Biochemist: Which surface of the target does this nanobody cover?

Structural biologist: It lies along a helix and the neighbouring loops and strand of a DUF6894 family protein from Nitrobacteraceae, where a hydrophobic patch adjoins positively charged side chains. The structures and binding changes here are all computed, not measured.

Biochemist: The target sequence is: MTRYFFPLLGGIRLSDDSGIDLPNRGAAIEHAARIARGVAKGTPNYAGPSRFVVVINESGEEVFRAPVQHRN

The starting nanobody is: QVQLQESGGGSVQAGGSLRLSCVASGSVSGIILMDWYRQAPGKQRELVAGISSAGDTAYGDFVKGRFTISRDNAKNTVYLQMDSLKPEDTAVYYCAAETFSLRRGLSTYWGHGTQVTVSS

A model of the two together, with the target as the first chain:
Amino acid sequence: MTRYFFPLLGGIRLSDDSGIDLPNRGAAIEHAARIARGVAKGTPNYAGPSRFVVVINESGEEVFRAPVQHRN
Amino acid sequence: QVQLQESGGGSVQAGGSLRLSCVASGSVSGIILMDWYRQAPGKQRELVAGISSAGDTAYGDFVKGRFTISRDNAKNTVYLQMDSLKPEDTAVYYCAAETFSLRRGLSTYWGHGTQVTVSS
């Protein structure tokens, strides 16, 4: 289990102060994709080509980013 | 400011079924994910099932079609139907919610957990 953080980029930077413990990088990537789809649905004005959910590991490294875009 | 209340845990024999419920209250309009995690003694917490505000579902590999997550939006409640239970499903099951707002970004809230015990 490693803690991952999911800040959002592209407008005002929005932090993720709590993070969540996940077993591996693959799980964190899937979690980020689920967040991105949820944000796009619930806050459509935030969605756009320059908006991302970023995956940050405990070392502060970016390991992935998921675009905040509508599917289809 | 989200509060989560789990219920429906208990003891059953192998092959049995349980239905867990998680009711969210407080600032629920910001919830984008509602998930079930479990943790057995000496093991790491693991995702059991999750459902997004968009209706997308996810399941841990160990579920293998035995559990189903669903949501009642009018009640701000998610359910975990657990069928074909095995002794290895014995764990504390936790409800978690991810919230998003333009003011605060992401936050994670946890329930207190409900015990599921499956005896052989």

Numbering runs sequentially along each chain, with no antibody scheme. What touches what?

Structural biologist: From CDR3, F100, L102 and L106 cover a patch that includes target F6, L8, I35, V39 and Y46. In CDR1, I32 and L33 rest on the helix. Binder D35 and D56 form salt bridges with target R34 and R37, respectively. Each trial is compared with the best design so far, the template.

Biochemist: What happens with I51→E/L106→Y?

Structural biologist: Predicted affinity is lower. Binder Y106 keeps the leucine's contacts with target F6, L8, D16 and I35 and adds a hydrogen bond to the F6 backbone. Binder position 51 only grazes target R34, before and after. These contacts don't explain the loss.

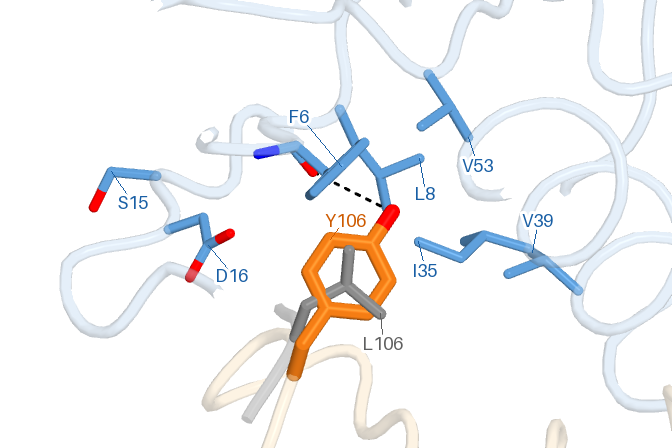
L106→Y beside target F6, L8, D16 and I35, with the old side chain gray, the new one orange and target residues blue. Throughout, dashed lines are the polar contacts of just the one model drawn; the description keeps to bonds found in a majority of the models.

Biochemist: And I32→K/F100→A?

Structural biologist: That is expected to be a much weaker binder. In the template, I32 sits against target I35 and G38, while F100 covers target L8, L14, V39 and T43. The mutant can't be placed reliably. Adding a charge at one largely nonpolar contact while removing a ring from another probably costs too much.

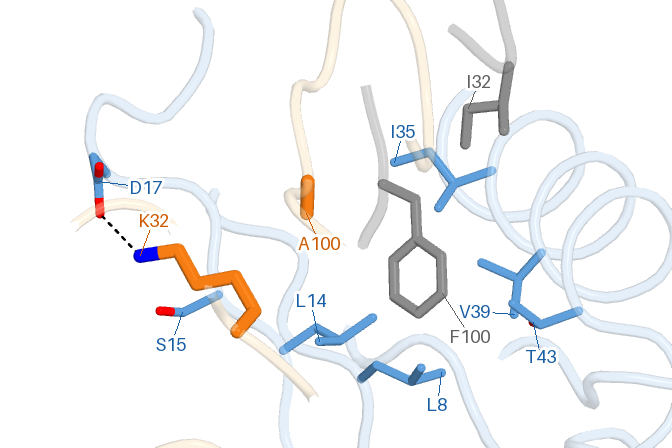
I32→K/F100→A, with target L8, L14, I35, V39 and T43.

Biochemist: How does G105→H/T108→L fare?

Structural biologist: It is predicted to be neutral, so the template stays. Binder H105 reaches target L8, G11 and L14, where glycine made little contact. L108 trades a backbone hydrogen bond with target S18 for contact with target I20, and binder F100 loses target L14. The gains and losses may cancel.

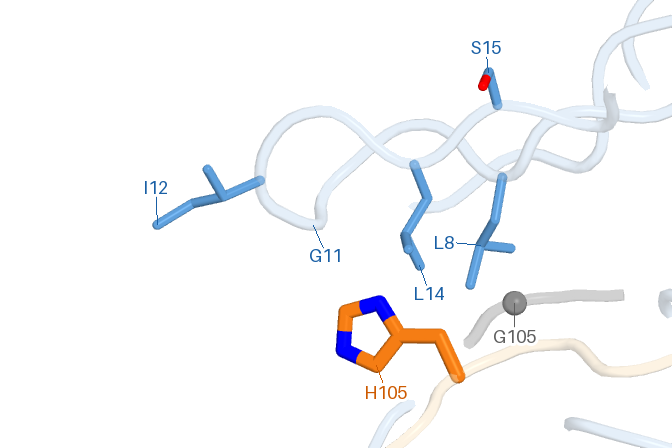
G105→H among target L8, G11, I12, L14 and S15.

Biochemist: What about D56→F/A58→Q, in CDR2?

Structural biologist: It comes out far behind in the prediction. The mutations remove the acid paired with target R37 and enlarge the alanine lying against target R34. Lost charge pairing and crowding are both plausible, but there is no dependable model of this complex to tell them apart.

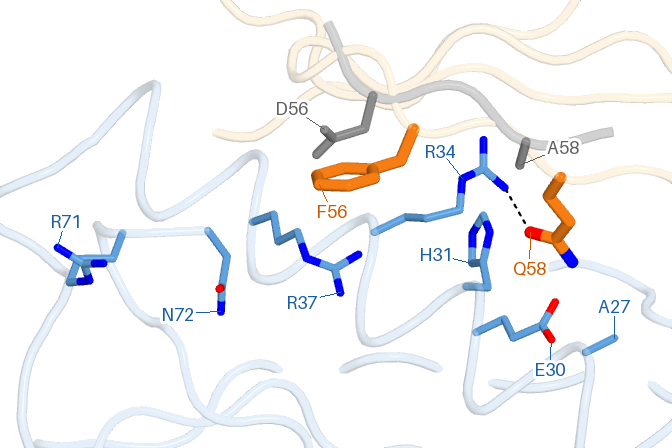
D56→F/A58→Q, with target E30, H31, R34 and R37.

Biochemist: Suppose the pair is D56→Y/L106→R.

Structural biologist: That is expected to reduce affinity. Binder Y56 still leans on target R37, but without the salt bridge. R106 gains a salt bridge to target D16 and a backbone hydrogen bond with target S15, yet leaves target L8, and binder L102 loses target T43. The new polar contacts apparently don't repay what is lost.

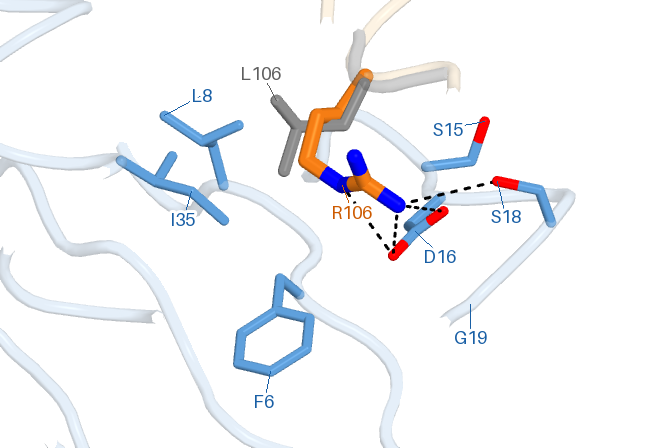
L106→R near target F6, L8, S15, D16 and I35.

Biochemist: What does F100→L/S101→P do?

Structural biologist: It is predicted to be deleterious. Binder L100 keeps target V39 and meets Y46, but gives up L8, L14 and T43. Position 101 has little target contact as serine or proline. Binder L102 and L106 also lose contacts, suggesting that the smaller side chain, the proline or both disturb how CDR3 sits.

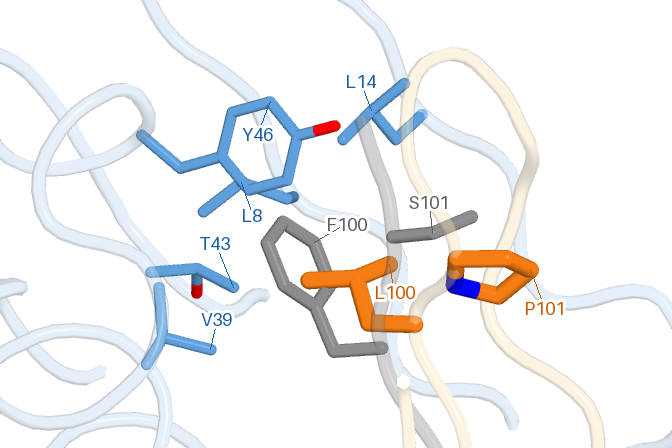
F100→L/S101→P, with target L8, L14, V39, T43 and Y46.

Biochemist: And S101→Y/L106→G?

Structural biologist: Predicted affinity is much lower. Glycine removes the side chain that lay among target F6, L8, D16 and I35, and tyrosine adds bulk where serine only brushed target L14. No reliable arrangement emerges, so an emptied hydrophobic site and a looser loop are only my inference.

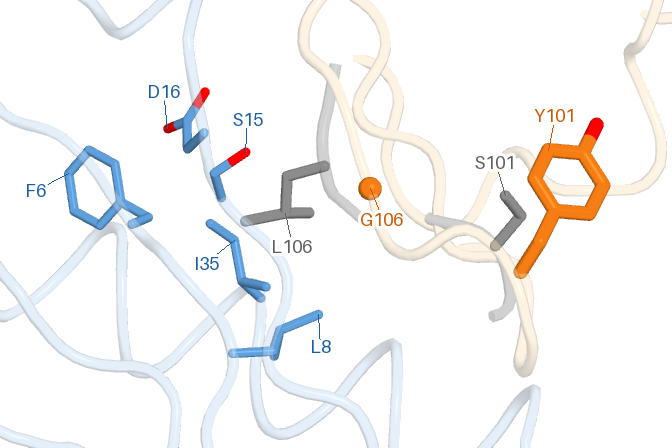
S101→Y/L106→G, with target F6, L8, D16 and I35.

Biochemist: Where does E98→K/F100→E land?

Structural biologist: Behind the template in the prediction. Binder K98 lies against target H31 and I35, where glutamate hardly reached H31. E100 hydrogen-bonds to target T43 but loses the ring's contacts with target L8, L14 and V39. A carboxylate is costly to strip of water, so it probably suits this patch poorly.

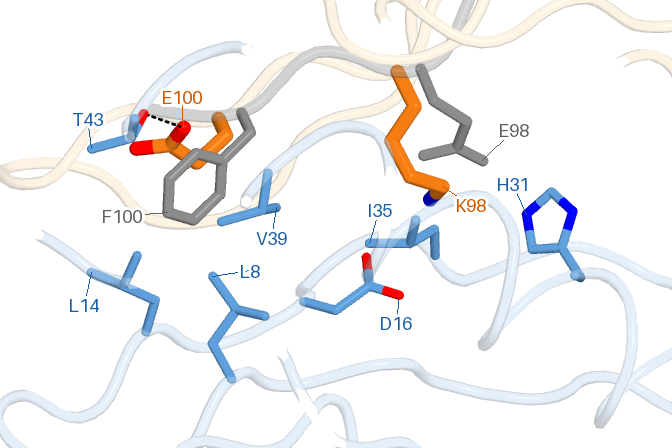
E98→K/F100→E beside target L8, L14, H31, I35, V39 and T43.

Biochemist: How about L106→I/T108→G?

Structural biologist: Predicted affinity is about the same, and neither mutation is kept. Binder I106 still meets target F6, L8 and I35, so another branched hydrophobe seems acceptable. G108 loses the hydrogen bond to target S18. Elsewhere the framework gains contacts with target M1 and N24, while the losses include binder D56's salt bridge.

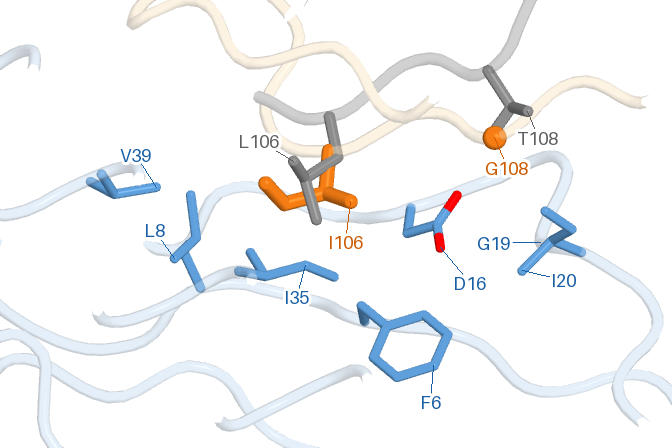
L106→I/T108→G near target F6, L8, G19, I20 and I35.

Biochemist: What comes of D35→G/G50→T?

Structural biologist: The result is expected to be a weaker binder. Binder D35 paired with target R34, whereas glycine makes no lasting contact. T50, like the glycine it replaces, only skims that arginine. Binder D56 now touches it too, but the missing salt bridge is the likeliest cost.

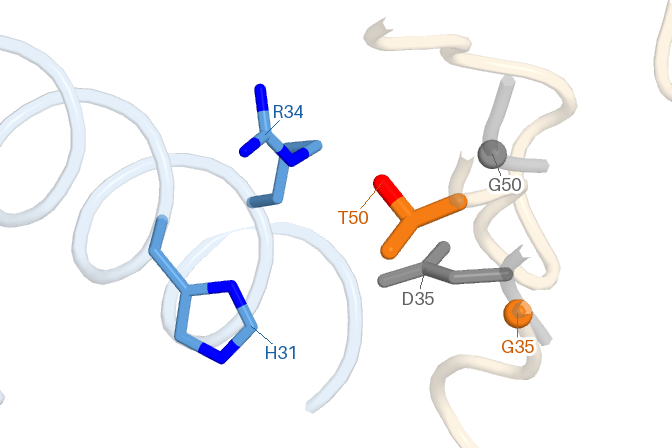
D35→G/G50→T, with target H31 and R34.

Biochemist: And A54→D/F100→S?

Structural biologist: This pair is expected to reduce affinity. Binder D54 rests on target K41 as alanine did, without forming a salt bridge. S100 scarcely reaches target L8 and V39, and binder L102 loses target T43. Serine is probably too small and polar to cover that surface.

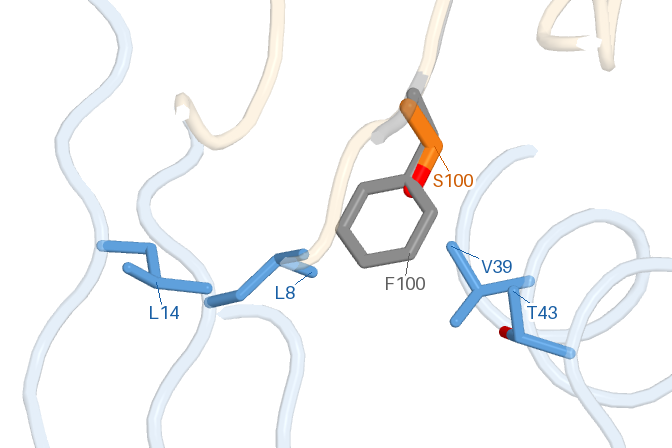
F100→S beside target L8, L14, V39 and T43.

Biochemist: What is the prediction for D56→T/F100→V?

Structural biologist: Roughly neutral, so the template is unchanged. Binder T56 lets go of target R37, and V100 touches target T43 and Y46 while leaving L8, L14 and V39. Binder L33 gains target I35 and L106 gains target P7, which may compensate. So neither that salt bridge nor the aromatic ring appears indispensable.

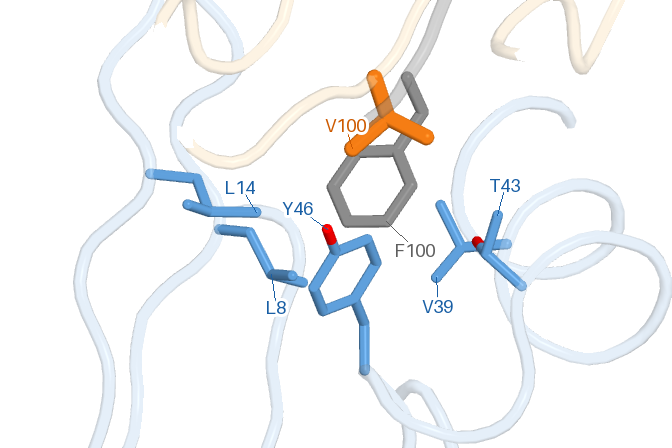
F100→V, with target L8, L14, V39, T43 and Y46.

Biochemist: What about G50→E/D56→K?

Structural biologist: It is predicted to be strongly deleterious. Lysine puts a positive charge where aspartate paired with target R37, and glutamate needs room where glycine sat near target R34. Repulsion and crowding are reasonable guesses, though the complex is too uncertain to show new contacts.

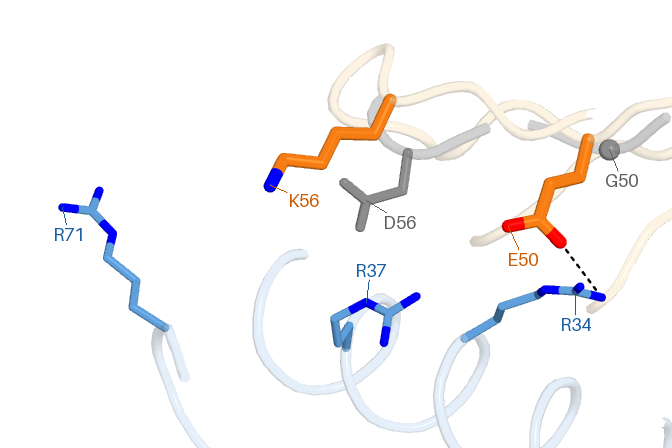
G50→E/D56→K, with target R34, R37 and R71.

Biochemist: How does I32→V/I51→D compare?

Structural biologist: It comes out ahead in the prediction and becomes the template. Binder position 32 shifts from target I35 and G38 to G38 and V39. Binder L33 gains target I35, and A54 gains target R37. D51 remains at the fringe of target R34. Valine may let CDR1 settle better, and aspartate may complement the helix's positive charge, but this trial can't separate them.

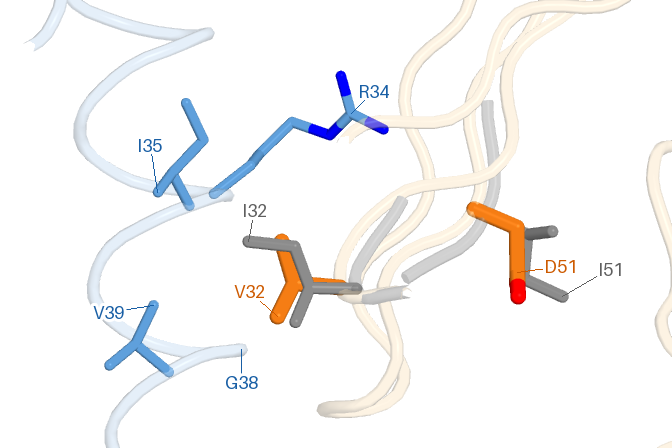
I32→V/I51→D beside target R34, I35, G38 and V39.

Biochemist: And L33→V/S53→H on that template?

Structural biologist: Predicted affinity is far lower. Binder V33 still touches target R34 and I35. H53 exchanges serine's hydrogen bond to the target G38 backbone for contact with target K41, while binder D51 and D56 gain contacts with target R34. The lost bond or valine's shorter reach may matter, but the contacts don't account for so large a drop.

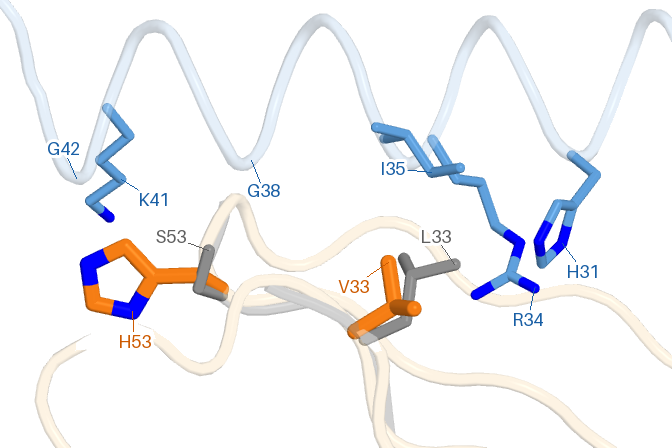
L33→V/S53→H near target R34, I35, G38 and K41.

Biochemist: What happens with G105→S/L106→P?

Structural biologist: That design is expected to be a weaker binder. Its S105 adds hydrogen bonds to the backbone of target L14 and S15. P106 retains target L8 and I35 but loses F6 and D16, and binder F100 leaves target L14. Proline's short, rigid ring probably fills the site less well than leucine.

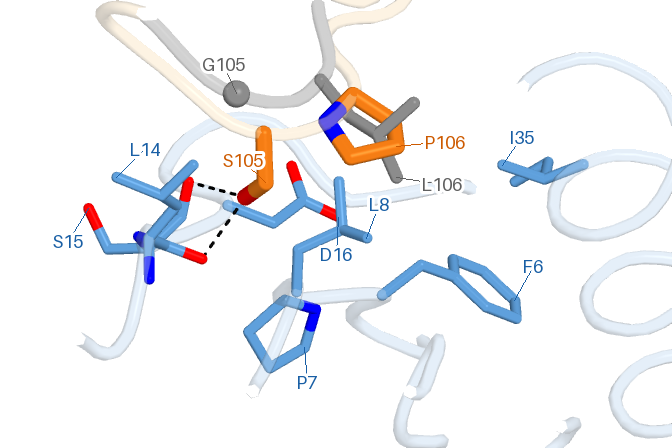
G105→S/L106→P among target F6, L8, L14, S15, D16 and I35.

Biochemist: What does E98→L/S107→K do?

Structural biologist: It is expected to enhance affinity, and both mutations enter the template. Binder E98 had been hydrogen-bonding to target H31; L98 instead lies against target I35. K107 has no persistent partner, where serine brushed target S18. Binder L47 gains target L22 and F100 gains target I12, while contacts with target M1, F6 and L14 lapse. Extra nonpolar cover on the helix is a plausible reason, though the lysine may contribute.

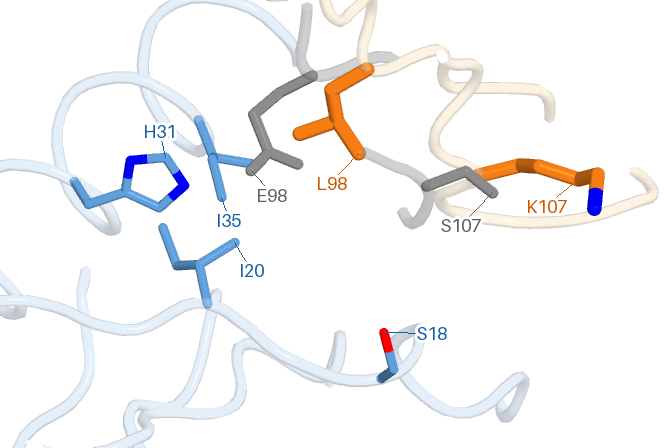
E98→L/S107→K, with target S18, I20, H31 and I35.

Biochemist: How about L33→A/F100→M?

Structural biologist: It falls far behind in the prediction. Binder M100 keeps the ring's partners except target I12. A33, however, loses target I35 and hardly reaches R34, and binder A58 also leaves that arginine. This points toward the shortened position 33, without isolating it.

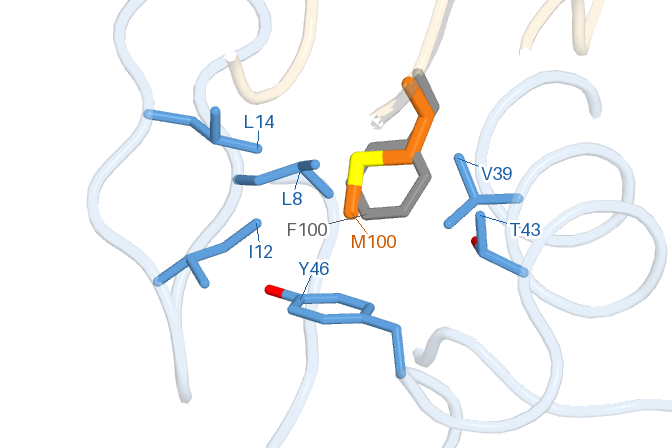
F100→M beside target L8, I12, V39, T43 and Y46.

Biochemist: And S52→D/T108→I?

Structural biologist: That is expected to be a much weaker binder. Its D52 forms a salt bridge with target R37, where serine only grazed target R34, and position 108 has little contact either way. But binder L47, A58 and F100 lose target L22, R34 and I12, respectively. The new pairing may come at the expense of the wider fit.

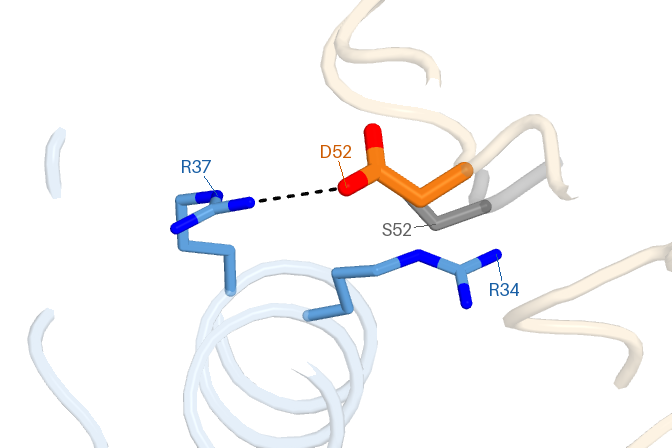
S52→D, with target R34 and R37.

Biochemist: Which design is best overall?

Structural biologist: The one carrying I32→V/I51→D/E98→L/S107→K. Its predicted affinity is far higher than the starting nanobody's, and its interface is modelled with confidence.

Its sequence is: QVQLQESGGGSVQAGGSLRLSCVASGSVSGIVLMDWYRQAPGKQRELVAGDSSAGDTAYGDFVKGRFTISRDNAKNTVYLQMDSLKPEDTAVYYCAALTFSLRRGLKTYWGHGTQVTVSS

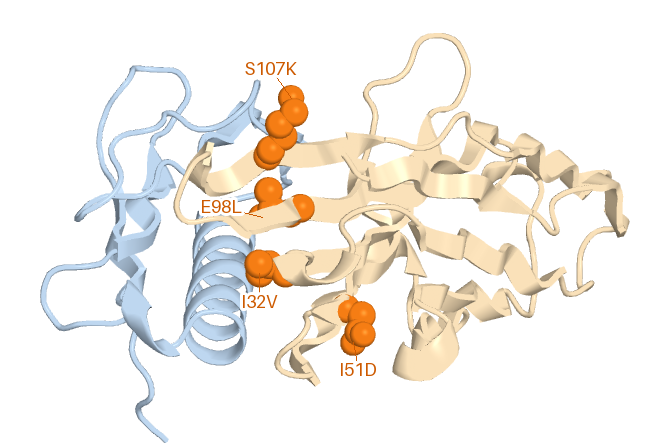
The whole final complex, with the target pale blue, the binder pale orange and side chains that differ from the start as orange spheres.

Biochemist: So what does this target want from a binder?

Structural biologist: The predictions favor nonpolar cover over target L8, I35, V39 and Y46. On the binder, that means valine at 32, leucines at 33, 98 and 102, leucine or isoleucine at 106, and a hydrophobe at 100, where phenylalanine reaches most widely. Framework Y37 and L47 extend the cover to target I20 and L22.

Around target R34 and R37, they favor binder aspartates at 35, 51 and 56, though threonine at 56 is tolerated in one pairing, with small residues kept at 50, 52, 53 and 58.

They disfavor designs with lysine at binder 32 or 56, aromatics at 56, a shortened 33, tiny or charged residues at 100, or glycine, proline, arginine or tyrosine at 106. Because the mutations come in pairs, these single-position preferences are inferences. Across the trials, a new hydrogen bond or salt bridge does not raise predicted affinity when hydrophobic contact is lost along with it.